# Substitutions in an antibody Fv against SUSD2

The target is human Sushi domain-containing protein 2 (SUSD2).

Target sequence: RLASAFGDPHFVTFDGTNFTFNGRGEYVLLEAALTDLRVQARAQPGTMSNGTETRGTGLTAVAVQEGNSDVVEVRLANRTGGLEVLLNQEVLSFTEQSWMDLKGMFLSVAAGDRVSIMLASGAGLEVSVQGPFLSVSVLLPEKFLTHTHGLLGTLNNDPTDDFTLHSGRVLPPGTSPQELFLFGANWTVHNASSL

Starting Fv, with heavy (HC) and light (LC) chains each numbered sequentially: VH: QVTLVESGGGVVQPGRSLRLSCAFSGFSLSTLGYKVGWIRQAPGKGLEWVAEIWDDDEKRYNPALKSRFTISRDNSKNTLYLQMNSLRAEDTAVYFCARTRAIDISGKAFDIWGQGTTVTVSS VL: DIQMTQSPSFLSASVGDRVSITCKASQGISSYVAWYQQKPGKAPKLLIYDASTLQSGVPDRFSGSGSGTDFTLTISSLQPEDFATYYCQQLHIYPLTFGQGTKLEIK

Predicted starting complex, target first:
């Protein structure tokens, strides 16, 4: 019941399917209608410590909202390294305390480079720094079984339908690298749906 | 069958401008997940990456050329361009257009190349 | 910029020989290396991508290896048509630099 995305970016779905999708833009990692949970990520080229830019892409931001909760975004900090946390598009400060109890979620920050989010449903996210990119882990309780969509796949103990498009169409097992890019691009966030 | 045909090369004086074209057949420039770009090769020398453009119009340049060269495309003509301004003798080269393989990390290599067009900058 | 240093610059060998060409990156580039073959008057042809994956249609006498900073292209049994100049390219960090090339000549 754990899925992750890290590196260039490499995805491990809730059912254990591995794939790489080197896209650029904002993408749906997870949607679950059961609790109106939405997790989105931004993929883009990374900036190395010496100012050079990677050609490959990886995750640089992730945003989450569940139902009518606050909207939280975690992103790479532009100037100081580490992570920056935004509440409803405004940067939060953790200088006074390392946790916050928000509407519909609880945040904690460790060492400035790891953020944990617990949602009212029991869903959890952990975001950390990995080189020029983020590493994101999502943990879902059993009640989400059969209720997930997006790049992190369907949670139904059947990896053969993890490549389910927005329309509901399923790409077959043995999908070519070109078809995997179509799967990734199909989950693009458009401006109206952006968190 | 994908083919790339460059044109627009020739002999020009230093300080002048040229625009190179690369016409694509059998492949639409609007195809998701592909990148196209320019690589050049001076006489008797090795290959030098010049610029590339993504399917979403994001552009990247060799820093040594960025102030003078502009990559662009026209999807309605299925044509990639390289605008070269303030040309110098060291810009004399064969200019190739090329397509990057799509899709995953492996889609970073240039798998389809044109035959090149020659630019000679001579006073 | 990442410098890609190829060795040797020139290589003379006989048909049937095993030859190796190396490429060293000035910093770590994971496996993001391609190898190209170029014959006189022609465009480069992709041989190997992702350091070790053979491009479709390329004979299996060509192989690539390495990760990090040190990469090798090997031709296991040289054929007459393998006369060419060979280039490595790193594709990890912009600008996408090539090695200076290795010219392979038959004895």

All structures and changes in binding described here come from computation, not measurement.

## HC Leu32Gly and Arg60Trp

With HC Leu32Gly and Arg60Trp together, predicted binding is much weaker than for the starting Fv, which serves as the template. There, HC Leu32 rests against target Phe181, while HC Arg60 forms a salt bridge with target Glu53 and lies near the like charge of target Arg24. The design cannot be placed reliably on the target, so its contacts are unknown, and neither substitution can be blamed alone. Both are dropped.

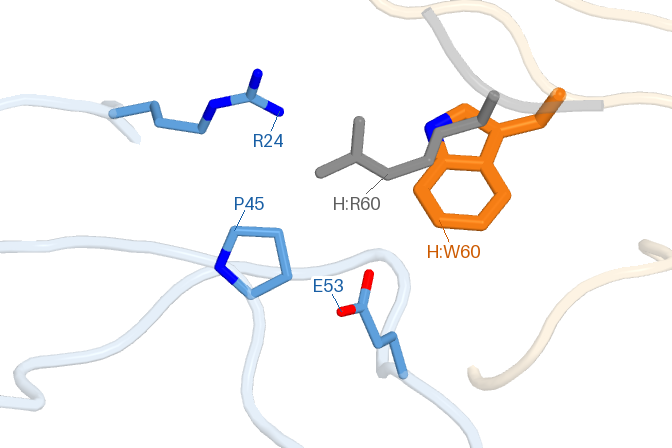
HC Arg60Trp with target Arg24, Pro45 and Glu53, showing the old side chain in gray, the new one in orange and target residues in blue. Only one of the repeated predictions is pictured each time, with dashes for its possible hydrogen bonds; the text counts only contacts that most of the models share.

## HC Asp55Tyr, Ala102Tyr and Ile103Tyr

The design combining HC Asp55Tyr, Ala102Tyr and Ile103Tyr is expected to be a stronger binder than the template. Neither HC Asp55 in CDR-H2 nor HC Ala102 in CDR-H3 has a steady target contact. In their place, HC Tyr55 reaches target Phe181, and HC Tyr102 lies against target Asn22, hydrogen bonding to it and to the backbone of target Arg55 and Gly56. HC Tyr103 keeps the isoleucine's packing against target Pro177 and Phe181, though not Gln178.

The larger rings probably fill unused space, but their separate contributions are unresolved. This design becomes the template.

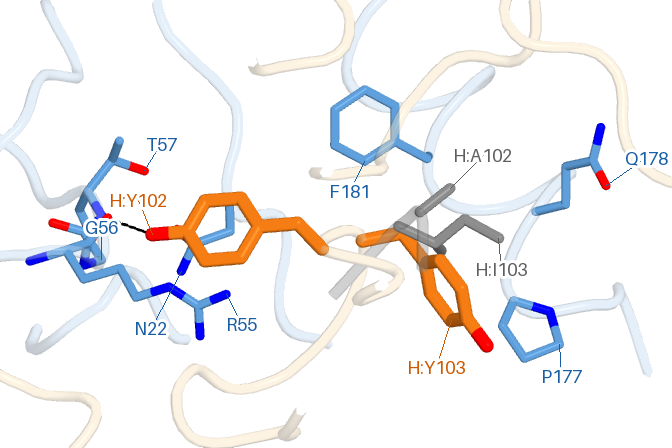
HC Ile103Tyr and Ala102Tyr with target Asn22, Arg55, Gly56, Pro177, Gln178 and Phe181.

## HC Tyr55Met

The predicted effect of HC Tyr55Met is negative. The tyrosine packs against target Phe181, whereas methionine finds no lasting partner. HC Tyr102 picks up contact with that phenylalanine, but a flexible side chain seems a poor replacement for an aromatic ring here. The template keeps HC Tyr55.

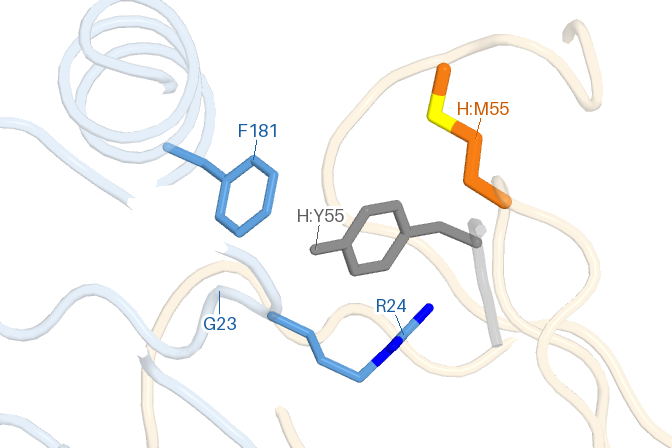
HC Tyr55Met with target Gly23, Arg24 and Phe181.

## LC Leu91Asp

LC Leu91Asp leaves predicted binding essentially unchanged. At this CDR-L3 position, leucine and aspartate both only graze target Arg55. The new carboxylate forms no salt bridge with it, which may be why the complementary charge adds nothing. The substitution is not carried forward.

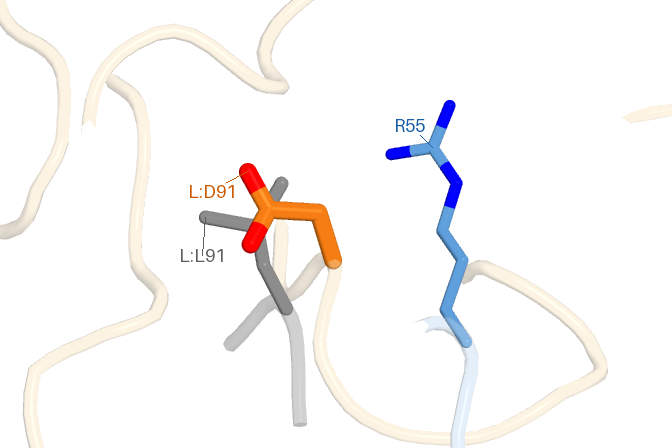
LC Leu91Asp with target Arg55.

## HC Thr100Asn

HC Thr100Asn gives a design expected to be a far weaker binder. In the template, this CDR-H3 threonine hydrogen bonds to target Arg55. With asparagine, no dependable model of the complex emerges. The longer, neutral amide may fit poorly beside the arginine, though there are no new contacts to confirm this. The template stays as it is.

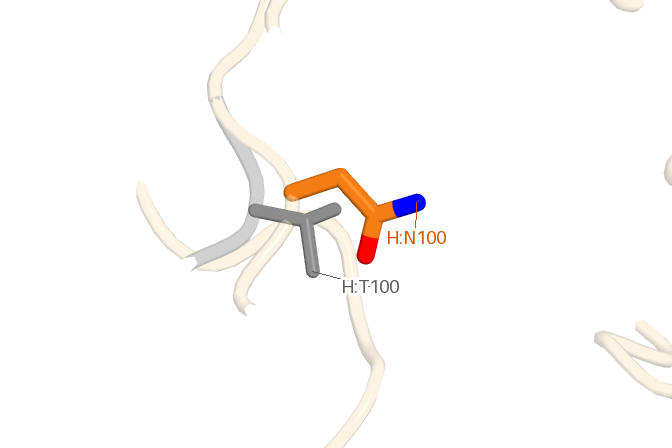
HC Thr100Asn, with the old binder superimposed on the new pose and no target residue near enough to draw.

## HC Thr100Asp

Predicted binding is slightly stronger with HC Thr100Asp. The hydrogen bond to target Arg55 becomes a salt bridge, and HC Tyr102 gains a hydrogen bond to the backbone of target Asn22. Aspartate and asparagine are nearly the same size, so their contrasting outcomes suggest that the negative charge is what suits this site. HC Asp100 joins the template.

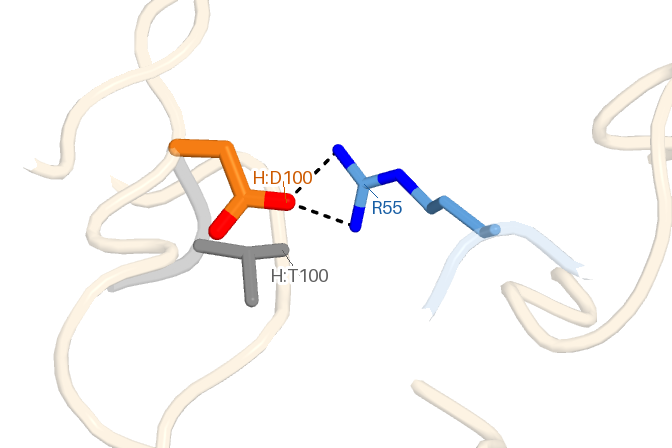
HC Thr100Asp with target Arg55.

## HC Tyr102Lys

HC Tyr102Lys has a negative predicted effect. The tyrosine sits against target Asn22 and hydrogen bonds to its backbone, while lysine makes only marginal contact with target Gln178. HC Tyr103 takes up packing against target Asn22, apparently without making up for the lost ring and hydroxyl. HC Tyr102 is retained.

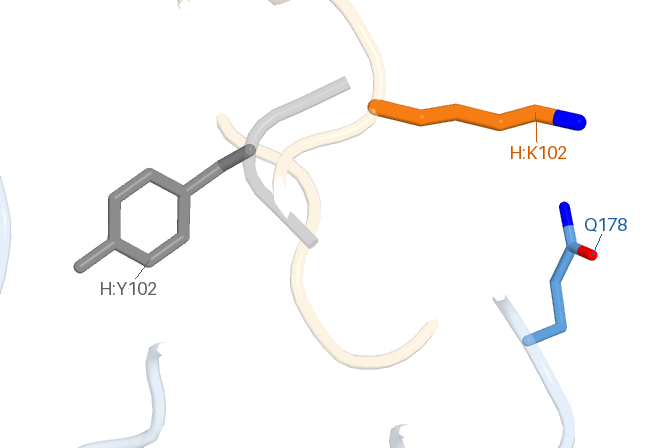
HC Tyr102Lys with target Gln178, the old binder overlaid on the new pose.

## HC Lys35Glu

The HC Lys35Glu design is expected to be a weaker binder than the template. This CDR-H1 lysine hydrogen bonds to the backbone of target Arg55, although it also brings two positive charges close together. Glutamate replaces that arrangement with a salt bridge to the same arginine.

Elsewhere, packing is lost between HC Leu32 and target Leu182, HC Trp54 and target Pro45, and HC Tyr55 and target Phe181. These losses may outweigh the new charge pair. The substitution is set aside.

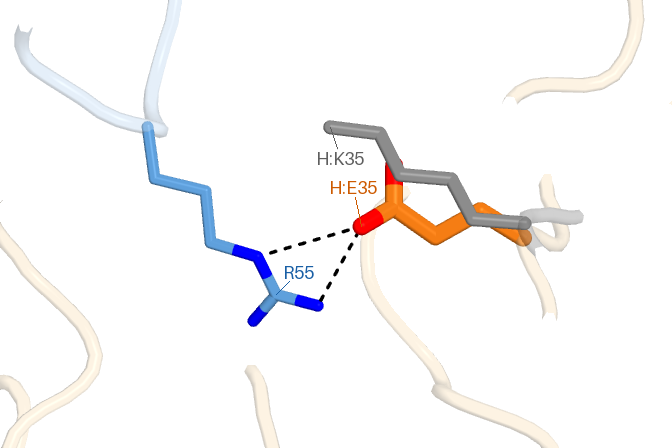
HC Lys35Glu with target Arg55.

## HC Lys35Ala

With HC Lys35Ala, predicted binding is weaker. Alanine scarcely reaches target Arg55, so the backbone hydrogen bond goes along with the like charge. HC Asp56 also loses its salt bridge to target Arg24, and HC Trp54 trades contact with target Pro45 and Thr57 for Arg55. Relieving repulsion alone does not appear to cover these costs, and the template is unchanged.

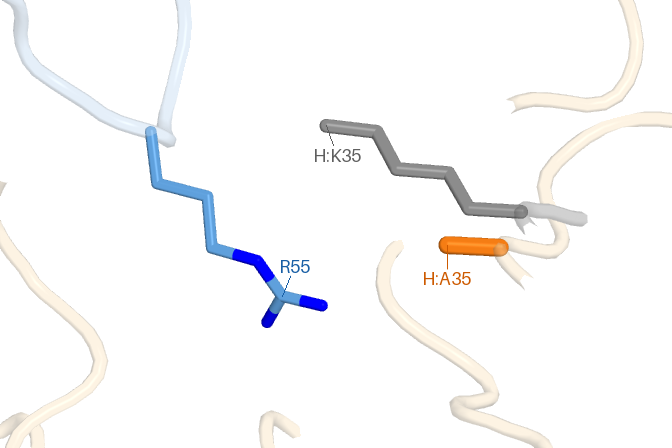
HC Lys35Ala with target Arg55.

## LC Tyr94Gly

For LC Tyr94Gly, the predicted effect is strongly negative. The CDR-L3 tyrosine lies along target Glu53, Thr54 and Arg55, with a main-chain hydrogen bond to the backbone of Glu53. How the glycine design would sit on the target is uncertain. Glycine removes the ring's packing surface and could also loosen the loop that makes the backbone bond. LC Tyr94 stays.

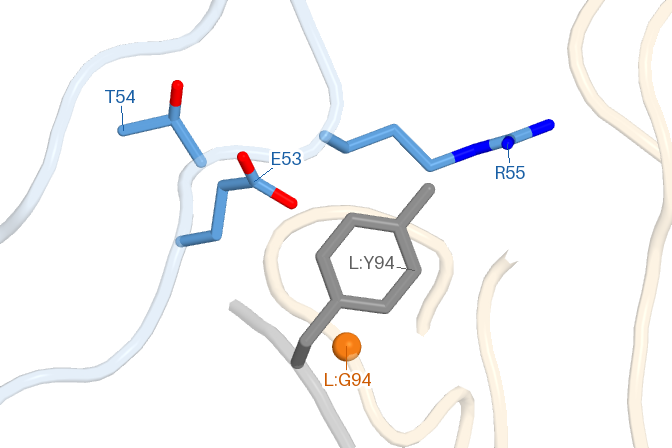
LC Tyr94Gly with target Glu53, Thr54 and Arg55.

## HC Lys35Asp

HC Lys35Asp makes predicted binding stronger. Where lysine sits by target Arg55, aspartate forms a salt bridge with target Arg24. HC Tyr55 and Tyr102 both gain packing against target Arg24, and HC Tyr102 also meets target Arg55. In exchange, the salt bridges from HC Glu52 to target Arg55 and from HC Asp56 to target Arg24 disappear.

Since glutamate and alanine both weaken predicted binding, neither adding an acid nor removing lysine is sufficient. The shorter acid plausibly allows a closer fit of the tyrosines around the target's arginines. This design becomes the template.

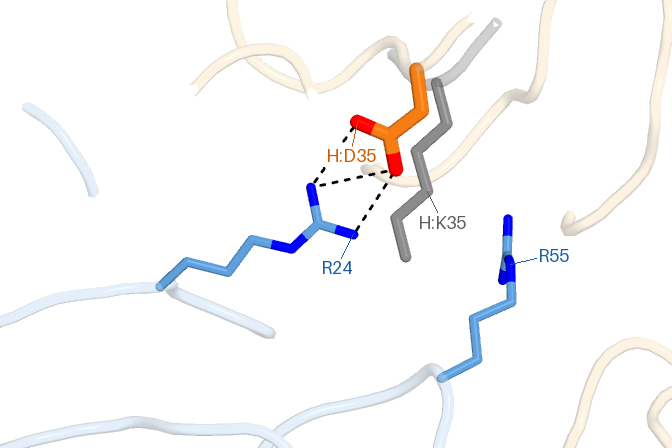
HC Lys35Asp with target Arg24 and Arg55.

## HC Ile105Asn

The predicted effect of HC Ile105Asn is roughly neutral. The CDR-H3 isoleucine leans on target Thr20 and Asn22. Asparagine gives up the latter contact, but still packs against target Thr20 and adds a hydrogen bond to its backbone. The exchange appears about even, and the template keeps isoleucine.

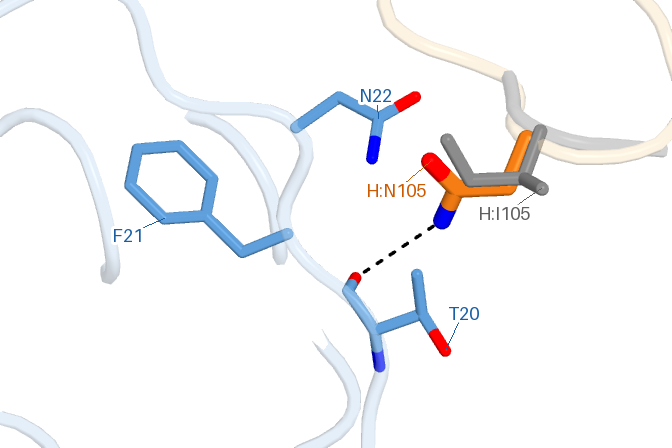
HC Ile105Asn with target Thr20, Phe21 and Asn22.

## HC Arg60Tyr

With HC Arg60Tyr, the Fv is expected to be a much weaker binder. The CDR-H2 arginine forms a salt bridge with target Glu53, whereas tyrosine only brushes target Arg24, Pro45 and Glu53. HC Asp35 also switches partners from target Arg24 to Arg55, and HC Leu32 and Trp54 lose some packing. The missing charge pair and these wider shifts probably account for the drop. HC Arg60 remains in the template.

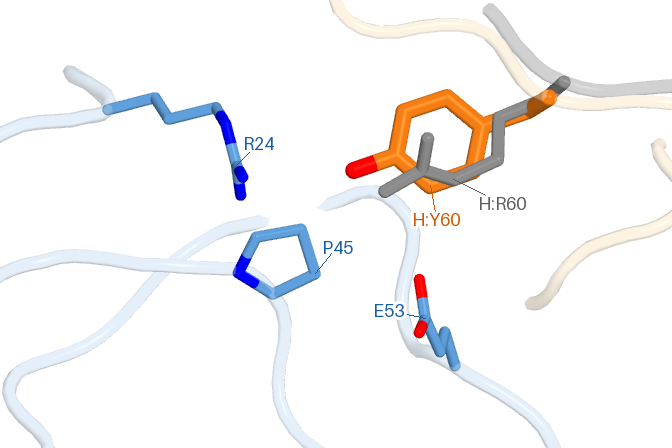
HC Arg60Tyr with target Arg24, Pro45 and Glu53.

## HC Tyr102Ser

After HC Tyr102Ser, predicted binding is far weaker. In this template the tyrosine packs against target Asn22, Arg24, Arg55 and Phe181. The serine has a backbone-mediated hydrogen bond with target Asn22 but none of that packing, and HC Ile105 and LC Leu91 lose their packing too. As with lysine, the result suggests that this site needs the broad surface of a ring. The substitution is not kept.

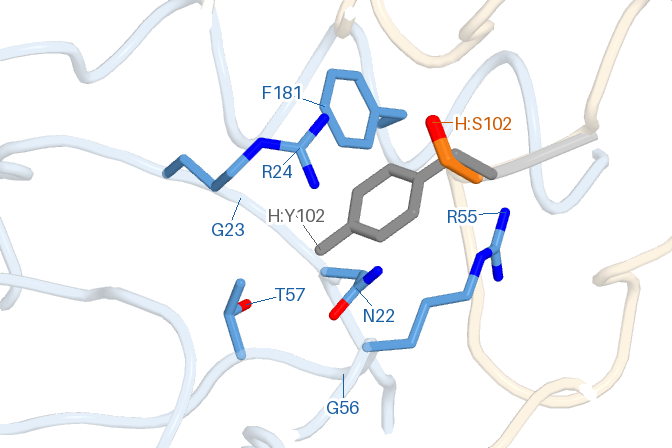
HC Tyr102Ser with target residues including Asn22, Arg24, Arg55 and Phe181.

## The resulting Fv and what SUSD2 favors

The best design in the series carries HC Lys35Asp, Asp55Tyr, Thr100Asp, Ala102Tyr and Ile103Tyr, with the LC unchanged. It is expected to be a far stronger binder than the starting Fv, and its interface is modelled with confidence.

Final sequence: VH: QVTLVESGGGVVQPGRSLRLSCAFSGFSLSTLGYDVGWIRQAPGKGLEWVAEIWYDDEKRYNPALKSRFTISRDNSKNTLYLQMNSLRAEDTAVYFCARDRYYDISGKAFDIWGQGTTVTVSS VL: DIQMTQSPSFLSASVGDRVSITCKASQGISSYVAWYQQKPGKAPKLLIYDASTLQSGVPDRFSGSGSGTDFTLTISSLQPEDFATYYCQQLHIYPLTFGQGTKLEIK

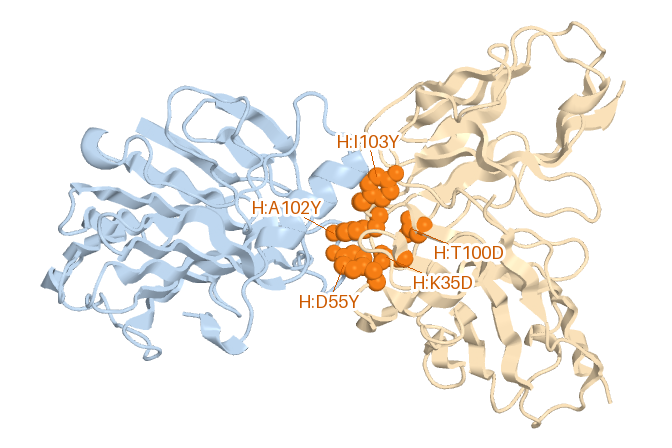
The whole final complex, with the target in pale blue, the binder in pale orange and side chains that differ from the start as orange spheres.

The predictions favor well-placed partners for the target's charged loop residues: HC Asp35 for target Arg24, HC Arg60 for target Glu53 and, by a small margin over threonine, HC Asp100 for target Arg55. Around these they favor aromatic packing, with HC Tyr102 spanning target Asn22, both arginines and Phe181, HC Tyr55 against target Arg24 and Phe181, and LC Tyr94 beside target Glu53 and Arg55. HC Leu32 and Tyr103 cover the target's helical patch from Pro177 to Leu182, though neither is varied alone.

LC position 91 and HC position 105 each tolerate the polar replacement tried, without predicted gain. The predictions argue against small or flexible side chains in place of HC Tyr55, HC Tyr102 or LC Tyr94, an aromatic residue at HC 60, asparagine at HC 100, and glutamate or alanine at HC 35. A new salt bridge appears most useful when the surrounding packing survives with it.